# Mutational analysis of an antibody Fv against Rickettsiella PqqD

The surface covered by the antibody Fv was a largely helical patch, with an adjoining loop, on coenzyme PQQ synthesis protein D (PqqD) from Rickettsiella. All structures and changes in binding described here were predicted by computer, and none was measured.

Target sequence: MIQENQFNLDAPIGLASGFRLQWEKSQARYVLLYPEGMITLNTTAAEILKLCDGYRSITTIISALHTQYKHGAILHLTEDTHHFLITALQKGWLTVF

Starting Fv: VH: DVQLQESGPSLVKPSQTLSLTCSVTGDSLTGKIWSWIRKFPGNRLEYMGFVFAEGIHYYNPSLKSRISITRDTSKNQYYLDLNSVTTEDTATYYCANSSKGYWGQGTLVTVSA VL: DIVLTQSPATLSVTPGNSVSLSCRASQSVDDNLHWYQQKSHESPRLLIKYATTLESGIPSRFSGSGSGTDFTLSINSVETEDFGMYFCQQEYSLPITFGGGTKLEIK

In silico complex, binder last:
Amino acid sequence: MIQENQFNLDAPIGLASGFRLQWEKSQARYVLLYPEGMITLNTTAAEILKLCDGYRSITTIISALHTQYKHGAILHLTEDTHHFLITALQKGWLTVF
Amino acid sequence: DVQLQESGPSLVKPSQTLSLTCSVTGDSLTGKIWSWIRKFPGNRLEYMGFVFAEGIHYYNPSLKSRISITRDTSKNQYYLDLNSVTTEDTATYYCANSSKGYWGQGTLVTVSA
Amino acid sequence: DIVLTQSPATLSVTPGNSVSLSCRASQSVDDNLHWYQQKSHESPRLLIKYATTLESGIPSRFSGSGSGTDFTLSINSVETEDFGMYFCQQEYSLPITFGGGTKLEIK
């Protein structure tokens, strides 16, 4: 189980230094670029990362996604977004401010 | 093994607040949806709502503002408060983790004068 | 709210025969329809998730089909431990709703 208590989850979340979210026209998808490589993102991961702007906490990111999605994926979206954000923080893709 | 166990009073008087506790063992509350569901006499099931984190919850509009679901991660427990109960709130109450299909054994709460 | 209508309300069957239980939704729920079994004095037991996916540990005589508004739970060669209540549940739209149930009983 991911140890979320290692992070101040009330603090804003943003991309860690050297990481960049970019649209890849040739693949018609977003990628996460960093100095030694690239991570291909699915649509959901890209939408979550767009909200990691250094001003939104995990709670605010989840609330913003709930506003974007008005039908019954809400249970899975809530859990999956939380899991993704904690994992990305642990992997160093994201940082808290 | 994840286990959920409901606890609380089995008898509540009309107009009082029904308060139940779900104790979770074998897993952390963090990062998961924790639900309350009730089964009325006659086998009708009603989804009451969930809590995920502070400020992230859902309550069935059928309960109108009577319901509150909260959690305490230090105790690994979450709670149901249902205000202003009537005899129509008599039901078996289950706590559940919806995404994993884990349910508690259920606790019968009777609302009677 | 999305209404789930289960039919029949009661289904009597001799062990060894096969049965089908119906769940109809008042509007499309795509494949976000799950099937539960509940025996007397027990908690609900998840059988089928997402209309067709058999939950781990559930006997293969159970199967689910359908999408949108019409869903079927099938039990091939009913066994004595299969008698009890069966509910469908949708998770497509909040509030989550359940069907009224089908009681499967011995003929």
């Amino acid at each position: 189980m991911i140890q979320e208590n290692q992070f101040n989850l009330d603090a804003p979340i943003g991309l860690a230094s050297g990481f960049r979210l970019q649209w890849e026209k040739s693949q018609a998808r977003y990628v996460l670029l960093y100095p030694e490589g690239m991570i291909t993102l699915n649509t959901t991961a890209a939408e979550i990362l767009k909200l990691c702007d250094g001003y939104r906490s995990i709670t605010t990111i989840i609330s913003a996604l709930h506003t974007q999605y008005k039908h019954g994926a809400i249970l899975h979206l809530t859990e999956d977004t939380h899991h993704f954000l904690i994992t990305a923080l642990q992997k160093g893709w994201l940082t808290v401010f | 093994d994840v286990q959920l166990q409901e606890s609380g009073p089995s008898l509540v008087k009309p107009s009082q607040t029904l308060s139940l506790t779900c104790s979770v063992t074998g897993d952390s509350l963090t990062g998961k949806i924790w639900s309350w569901i009730r089964k009325f006499p006659g086998n009708r099931l009603e989804y009451m709502g969930f809590v995920f984190a502070e400020g992230i919850h859902y309550y069935n509009p059928s309960l109108k503002s009577r319901i509150s679901i909260t959690r305490d991660t230090s105790k690994n427990q979450y709670y149901l408060d249902l205000n202003s109960v009537t005899t129509e709130d008599t039901a078996t109450y289950y706590c559940a983790n919806s995404s994993k299909g884990y349910w508690g054994q259920g606790t019968l709460v009777t609302v009677s004068a | 709210d999305i209404v789930l209508t289960q039919s029949p309300a009661t289904l009597s069957v001799t062990p060894g025969n096969s049965v089908s239980l119906s769940c109809r939704a008042s509007q499309s729920v795509d494949d976000n329809l799950h099937w539960y079994q509940q025996k007397s004095h027990e908690s609900p037991r998840l059988l089928i998730k997402y209309a067709t996916t058999l939950e781990s540990g559930i006997p293969s005589r159970f199967s689910g089909s359908g999408s949108g508004t019409d869903f079927t739970l099938s039990i091939n060669s009913v066994e004595t431990e299969d008698f009890g209540m069966y509910f469908c549940q949708q998770e497509y739209s909040l509030p989550i709703t359940f069907g009224g149930g089908t009681k499967l009983e011995i003929k």

Residues are numbered sequentially along each chain, without an antibody numbering scheme. Those marked VH or VL belong to the Fv, and unmarked residues to the target. Each mutant was compared with the parent sequence, meaning the best design up to that point.

## VH p.Ser99Trp, VL p.Ser93Thr and VL p.Ile96Thr

As a variant of the parent sequence, this mutant was predicted to bind about equally well. In CDR-H3, VH Trp99 exchanged the serine's hydrogen bond to Glu79 for packing against Leu75, His76 and Glu79. VL Thr96 lost hold of Leu75, VL Thr93 stayed peripheral, and hydrogen bonds to His76 and Gly72 disappeared. The indole's added surface may have offset these losses. The parent sequence was kept.

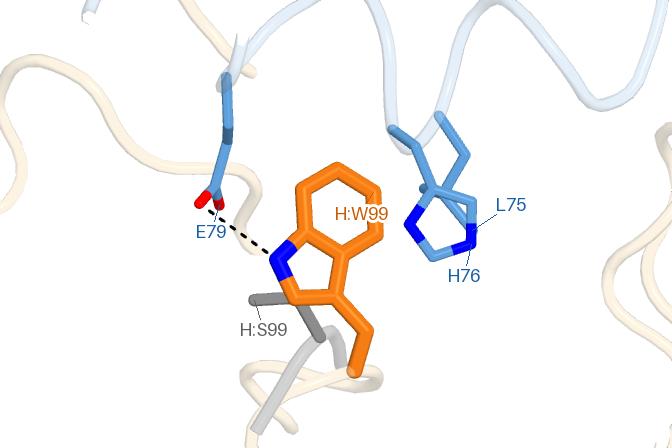
VH p.Ser99Trp beside Leu75, His76 and Glu79, with the old side chain gray, the new one orange and target residues blue. The close-ups each come from a single predicted structure, whose polar contacts are dashed; the description keeps to bonds found in a majority of the models.

## VH p.Thr30Ala, VH p.Ile33Gln and VH p.Ile56Asp

Benchmarked against the parent sequence, this mutant ranked lower for predicted binding and was discarded. It could not be placed reliably on the target. VH Thr30 had rested on Glu4, VH Ile33 on Leu75, Thr78 and Glu79, and VH Ile56 on Thr59 and Ile62. Polar replacements for both isoleucines plausibly weakened the hydrophobic packing.

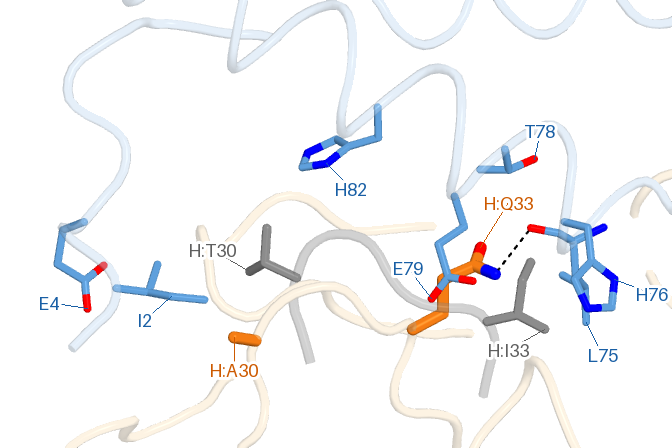
VH p.Ile33Gln and VH p.Thr30Ala, with target residues including Glu4, Leu75, Thr78 and Glu79.

## VH p.Phe52Ala and VL p.Glu91Met

This pair merited a look because it greatly impaired predicted binding. No dependable complex emerged, and both mutations were dropped. The VH Phe52 ring in CDR-H2 had covered Ile62, Thr78, Glu79 and His82, a span far beyond alanine's reach. VL Glu91 had lain against Leu75, so its replacement may also have contributed.

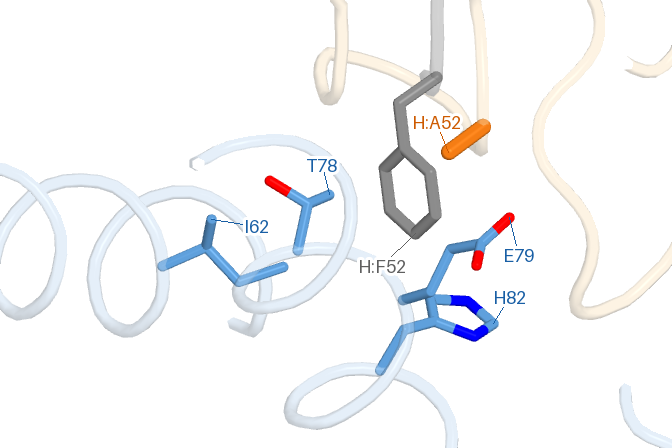
VH p.Phe52Ala with Ile62, Thr78, Glu79 and His82.

## VH p.Glu54Asn, VL p.Ser93Thr and VL p.Ile96Val

When these mutations were modeled, the stability of the complex was essentially unaffected, and the parent sequence stood. VH residue 54 only grazed Thr59 in either form, and VL Thr93 lost a marginal contact with Gly72. The shorter VL Val96 hardly reached Leu75, suggesting that this position tolerated looser packing.

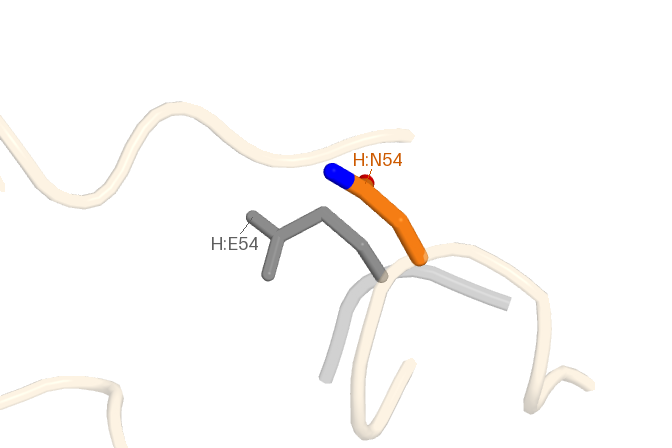
VH p.Glu54Asn, with no target residue near enough to be drawn.

## VH p.Asp27Ser and VH p.Thr30Ser

Here the two serines kept predicted binding about steady and were not adopted. VH residue 27 had no lasting target contact before or after, while removing the methyl group of VH Thr30 loosened its packing on Glu4. This edge of CDR-H1 apparently contributed little.

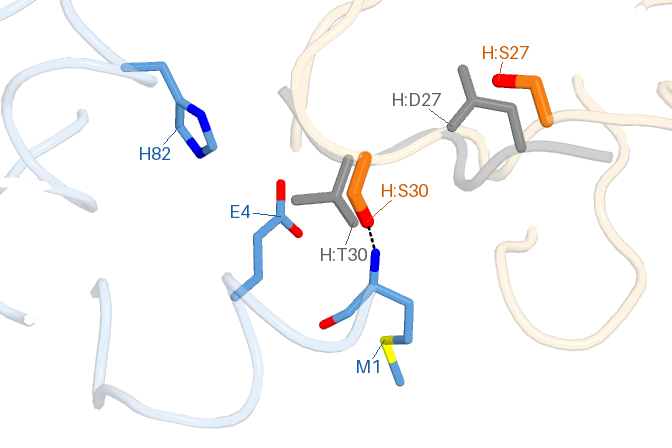
VH p.Thr30Ser and VH p.Asp27Ser with Met1, Glu4 and His82.

## VH p.Ile33Val and VL p.Asn32Val

This double mutant was predicted to be a far stronger binder and became the parent sequence. In CDR-L1, VL Val32 packed on Ala73, where asparagine had made no stable contact. VH Val33 released Leu75 but kept its packing on Thr78 and Glu79 and its backbone hydrogen bond to Glu79. That carboxylate also gained a hydrogen bond from VH Asn97 and a salt bridge from VH Lys100. Both the new nonpolar contact and this polar network could have helped.

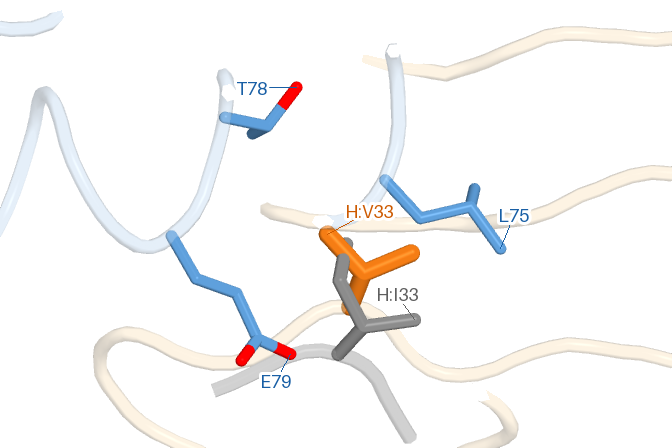
VH p.Ile33Val with Leu75, Thr78 and Glu79.

## VH p.Gly31Val, VH p.Lys32Met and VH p.Phe52Glu

Against the new parent sequence, this mutant ranked far lower for predicted binding and was rejected. Its position on the target was uncertain. VH Gly31 and VH Lys32 had been at the fringe of the interface, whereas VH Phe52 had packed on Ile62, Thr78 and His82. Replacing that ring with a carboxylate near Glu79 probably cost packing and added repulsion.

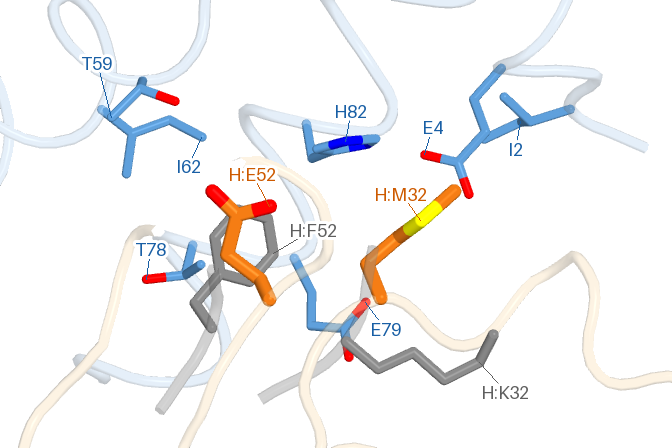
VH p.Phe52Glu and VH p.Lys32Met, with target residues including Ile62, Thr78, Glu79 and His82.

## VH p.Val33Ile, VH p.Gly55Arg and VH p.Lys100Ile

This combination was of interest because it left predicted binding about the same. VH Arg55 formed a salt bridge with Asp10, which glycine had not reached. VH Ile33 and VH Ile100 both packed on Leu75, the latter giving up the lysine's salt bridge to Glu79. The Fv shifted, and CDR-H2 lost packing on Thr59 and Ile62. Gains and losses seemingly cancelled, and the parent sequence was retained.

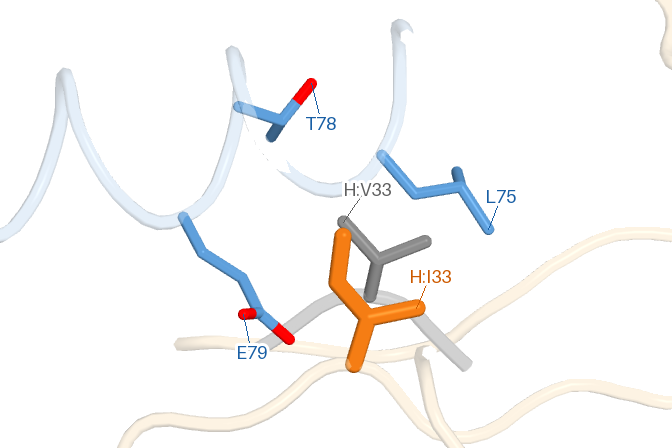
VH p.Val33Ile with Leu75, Thr78 and Glu79.

## VH p.Phe52Val, VL p.Tyr50Phe and VL p.Ile96Phe

When this mutant was modeled, the complex was greatly destabilized, so it was set aside. VH Val52 held Thr78 but no longer reached Ile62 or His82. VL Phe50 still packed on Ala73 and His76 but lacked the hydroxyl that had bonded to His76, and VL Phe96 stayed on Leu75. The VH Lys100 salt bridge also broke. Hydrophobicity without size was probably insufficient at VH position 52.

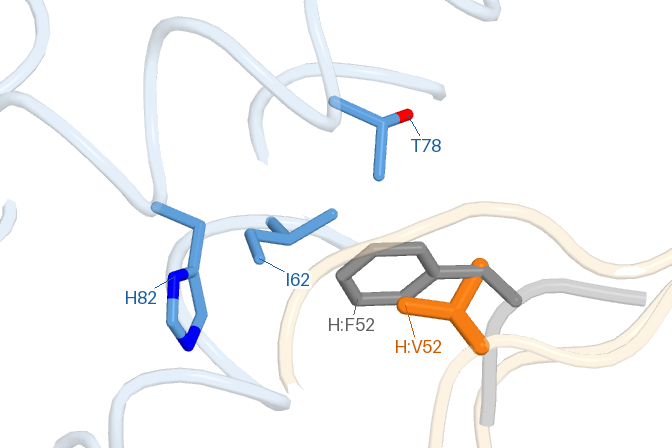
VH p.Phe52Val with Ile62, Thr78 and His82.

## VH p.Val33Ile and VL p.Tyr92Phe

Here the two mutations lowered predicted binding and were not carried forward. VH Ile33 added packing on Leu75, and VL Phe92 preserved the tyrosine's packing on His71 and its main-chain hydrogen bond with Gly72. The contacts did not explain the decline.

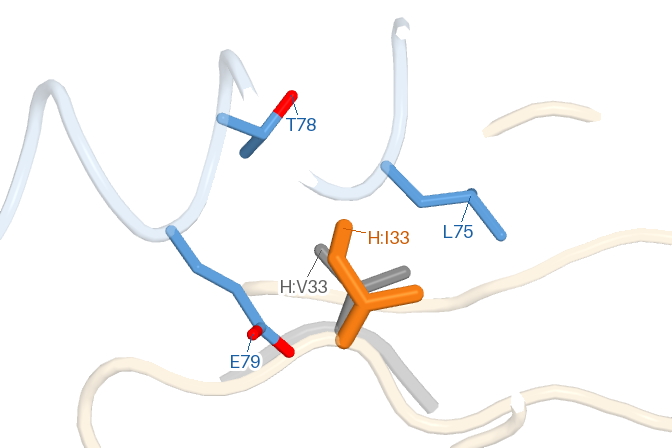
VH p.Val33Ile beside Leu75, Thr78 and Glu79.

## VH p.Ile56Val, VH p.Ser99Thr and VL p.Glu91Leu

As a variant of the parent sequence, this mutant was a weaker predicted binder and was discarded. VL Glu91 in CDR-L3 had hydrogen-bonded to the backbone of Ile74, Leu75 and His76, whereas leucine merely packed on His76. VH Val56 withdrew from Thr59 and Ile62. These losses presumably outweighed the extra packing of VH Thr99 on Leu75 and Glu79.

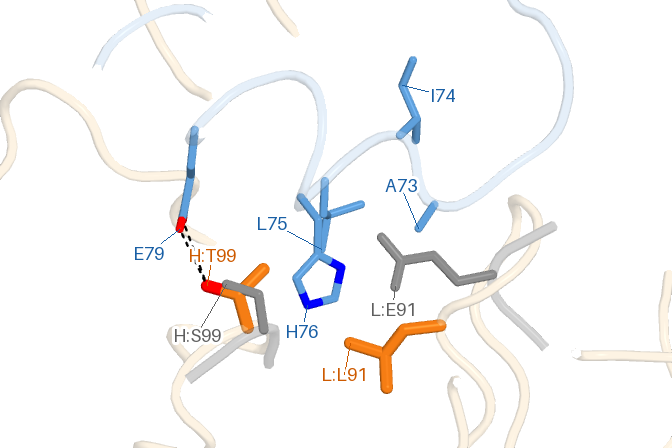
VL p.Glu91Leu and VH p.Ser99Thr with Ala73, Ile74, Leu75, His76 and Glu79.

## VH p.Lys32Arg and VL p.Tyr50His

Benchmarked against the parent sequence, this pair ranked lower for predicted binding and was dropped. VH Arg32 packed more closely on Glu79, but the salt bridge from VH Lys100 to that residue vanished. In CDR-L2, VL His50 still touched His76 but lost the tyrosine's hydrogen bond to it and the packing on Ala73, probably through its shorter reach.

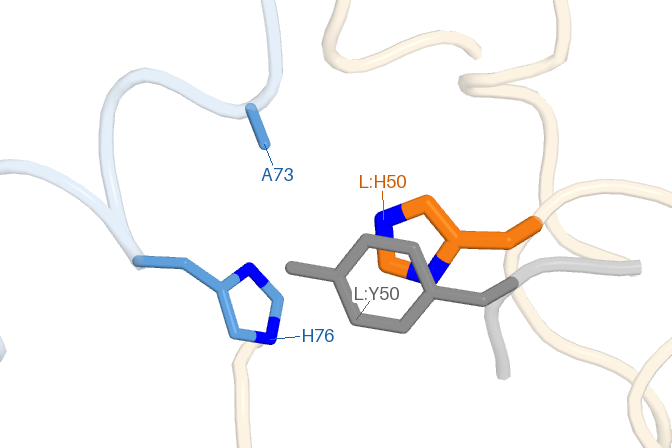
VL p.Tyr50His with Ala73 and His76.

## VH p.Ala53Gln, VH p.Gly55Arg and VL p.Tyr92Arg

These mutations deserved attention because they improved predicted binding, and the mutant became the parent sequence. Two previously unengaged CDR-H2 positions now reached the target: VH Gln53 hydrogen-bonded to Glu4 and packed on His82, and VH Arg55 paired with Asp10. VL Arg92 traded the tyrosine's contacts with His71 and Gly72 for packing on Lys70 and a hydrogen bond to its backbone. The long polar side chains apparently outweighed some lost packing on Thr59 and Ile62, though none was tested alone.

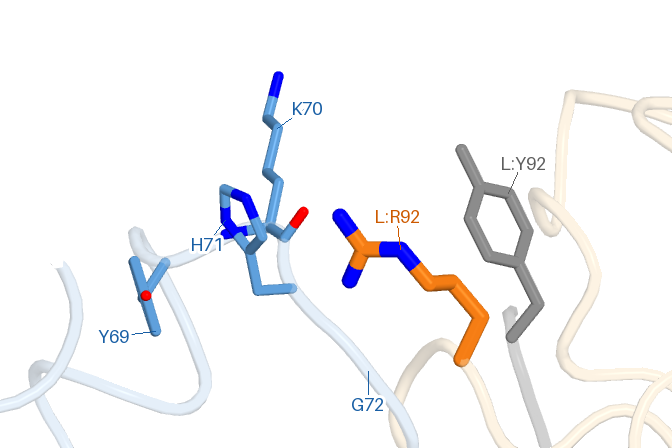
VL p.Tyr92Arg with Tyr69, Lys70, His71 and Gly72.

## VH p.Val33Arg, VH p.Phe52Asn and VH p.Ser99Tyr

When these mutations were modeled, the complex was severely destabilized, and the parent sequence remained. No reliable binding geometry was found. VH Val33 and VH Phe52 had together covered Leu75, Thr78, Glu79 and His82, a patch probably ill suited to a bulky cation and a small amide. VH Ser99 had only brushed His76 and Glu79.

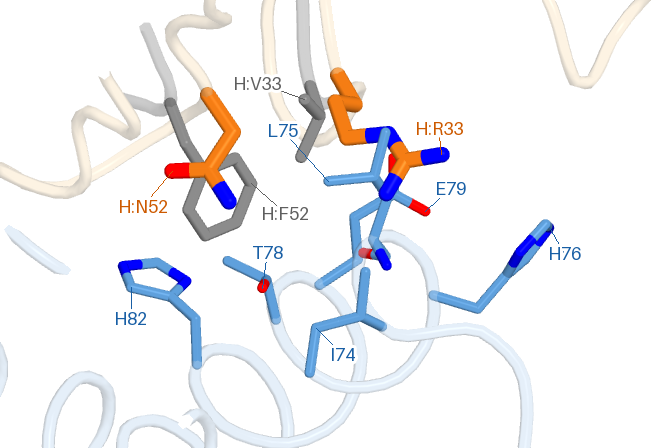
VH p.Val33Arg and VH p.Phe52Asn laid onto the parent's pose, with target residues including Leu75, Thr78, Glu79 and His82.

## VL p.Val32Asn and VL p.Arg92Tyr

Here the two reversions lowered predicted binding and were rejected. VL Tyr92 left Lys70 and returned to His71 and Gly72. VL Asn32 packed on Gly72 and Ala73 as valine had, although burying an amide there may have been less favorable. Packing on Leu75 by VH Val33 and on His66 by VL Leu94 was also lost, while CDR-H2 regained Thr59 and Ile62. At least one of the replaced VL residues had therefore been useful.

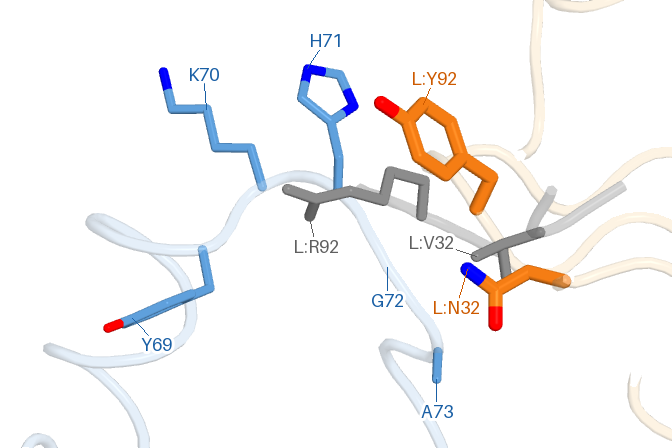
VL p.Arg92Tyr and VL p.Val32Asn with Tyr69, Lys70, His71, Gly72 and Ala73.

## VH p.Phe52Gly, VH p.Ser99Ala and VL p.Leu94Ile

This mutant was predicted to be a much weaker binder than the parent sequence and was discarded. It had no well-defined placement on the target. Glycine removed the ring that had lain on Thr78, Glu79 and His82, the likeliest cause. VH Ser99 had made only marginal contacts, but VL Leu94 had packed on His66 and Ile74, where altered branching could also have mattered.

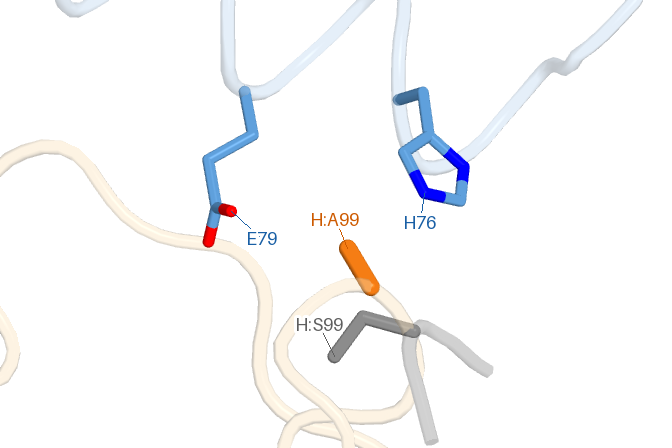
VH p.Ser99Ala with His76 and Glu79.

## VH p.Val33Ile and VH p.Lys100Ile

Benchmarked against the parent sequence, this mutant ranked higher for predicted binding and was adopted. VH Ile33 kept the valine's contacts, and VH Ile100 packed on Leu75. VH Ser98 gained a hydrogen bond to Glu79, and VH Ile56 reached His82. In this parent, VH Lys100 had already lost steady contact with the target. That may explain why the pair helped here but had brought no net gain alongside VH p.Gly55Arg earlier, when it cost a salt bridge.

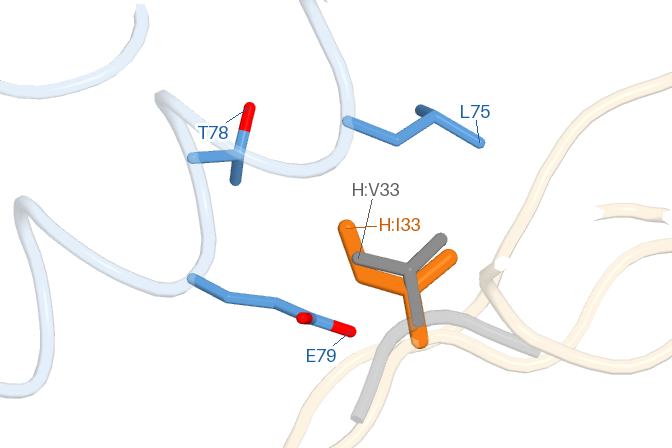
VH p.Val33Ile next to Leu75, Thr78 and Glu79.

## The resulting Fv and the preferences of the target

That mutant was the best design overall, with a confidently modeled interface and far better predicted binding than the starting Fv. It carried VH p.Ala53Gln, VH p.Gly55Arg, VH p.Lys100Ile, VL p.Asn32Val and VL p.Tyr92Arg.

Final Fv: VH: DVQLQESGPSLVKPSQTLSLTCSVTGDSLTGKIWSWIRKFPGNRLEYMGFVFQERIHYYNPSLKSRISITRDTSKNQYYLDLNSVTTEDTATYYCANSSIGYWGQGTLVTVSA VL: DIVLTQSPATLSVTPGNSVSLSCRASQSVDDVLHWYQQKSHESPRLLIKYATTLESGIPSRFSGSGSGTDFTLSINSVETEDFGMYFCQQERSLPITFGGGTKLEIK

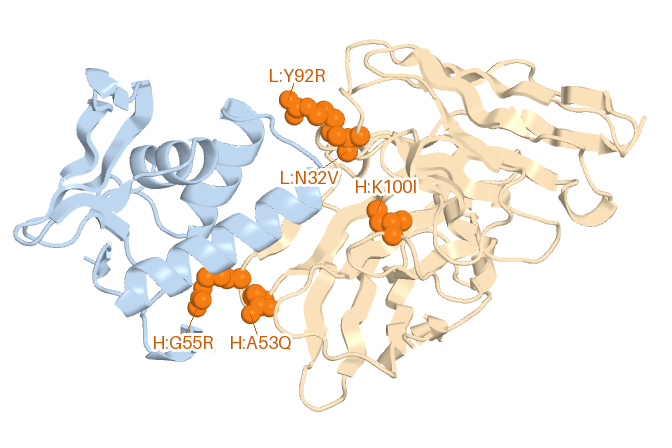
The final complex, with the target pale blue, the Fv pale orange and side chains that differ from the start as orange spheres.

The predictions favored a hydrophobic center. Leu75 was surrounded by VH Ile33, VH Phe50, VH Ile100 and VL Ile96, while VH Phe52 covered Thr78, Glu79 and His82, with VH Ile56 on nearby Ile62. Valine or isoleucine suited VH position 33, depending on context. Glu79 took hydrogen bonds from the VH Ile33 backbone and VH Ser98, and VL Glu91 bonded to the backbone of Ile74 and Leu75.

At the rim, the predictions favored nonpolar VL Val32 and aromatic VL Tyr50 against Ala73, together with long hydrogen-bond donors: VH Gln53 for Glu4, VH Arg55 for Asp10 and VL Arg92 for the Lys70 backbone.

Because mutations were always combined, these assignments remained inferences. The clearest change to avoid was a smaller or polar replacement for VH Phe52, which accompanied a large predicted loss every time. The predictions also disfavored mutants with polar residues at VH position 33, a shorter or charged residue at VH position 56, a nonpolar residue in place of VL Glu91, or phenylalanine or histidine in place of VL Tyr50.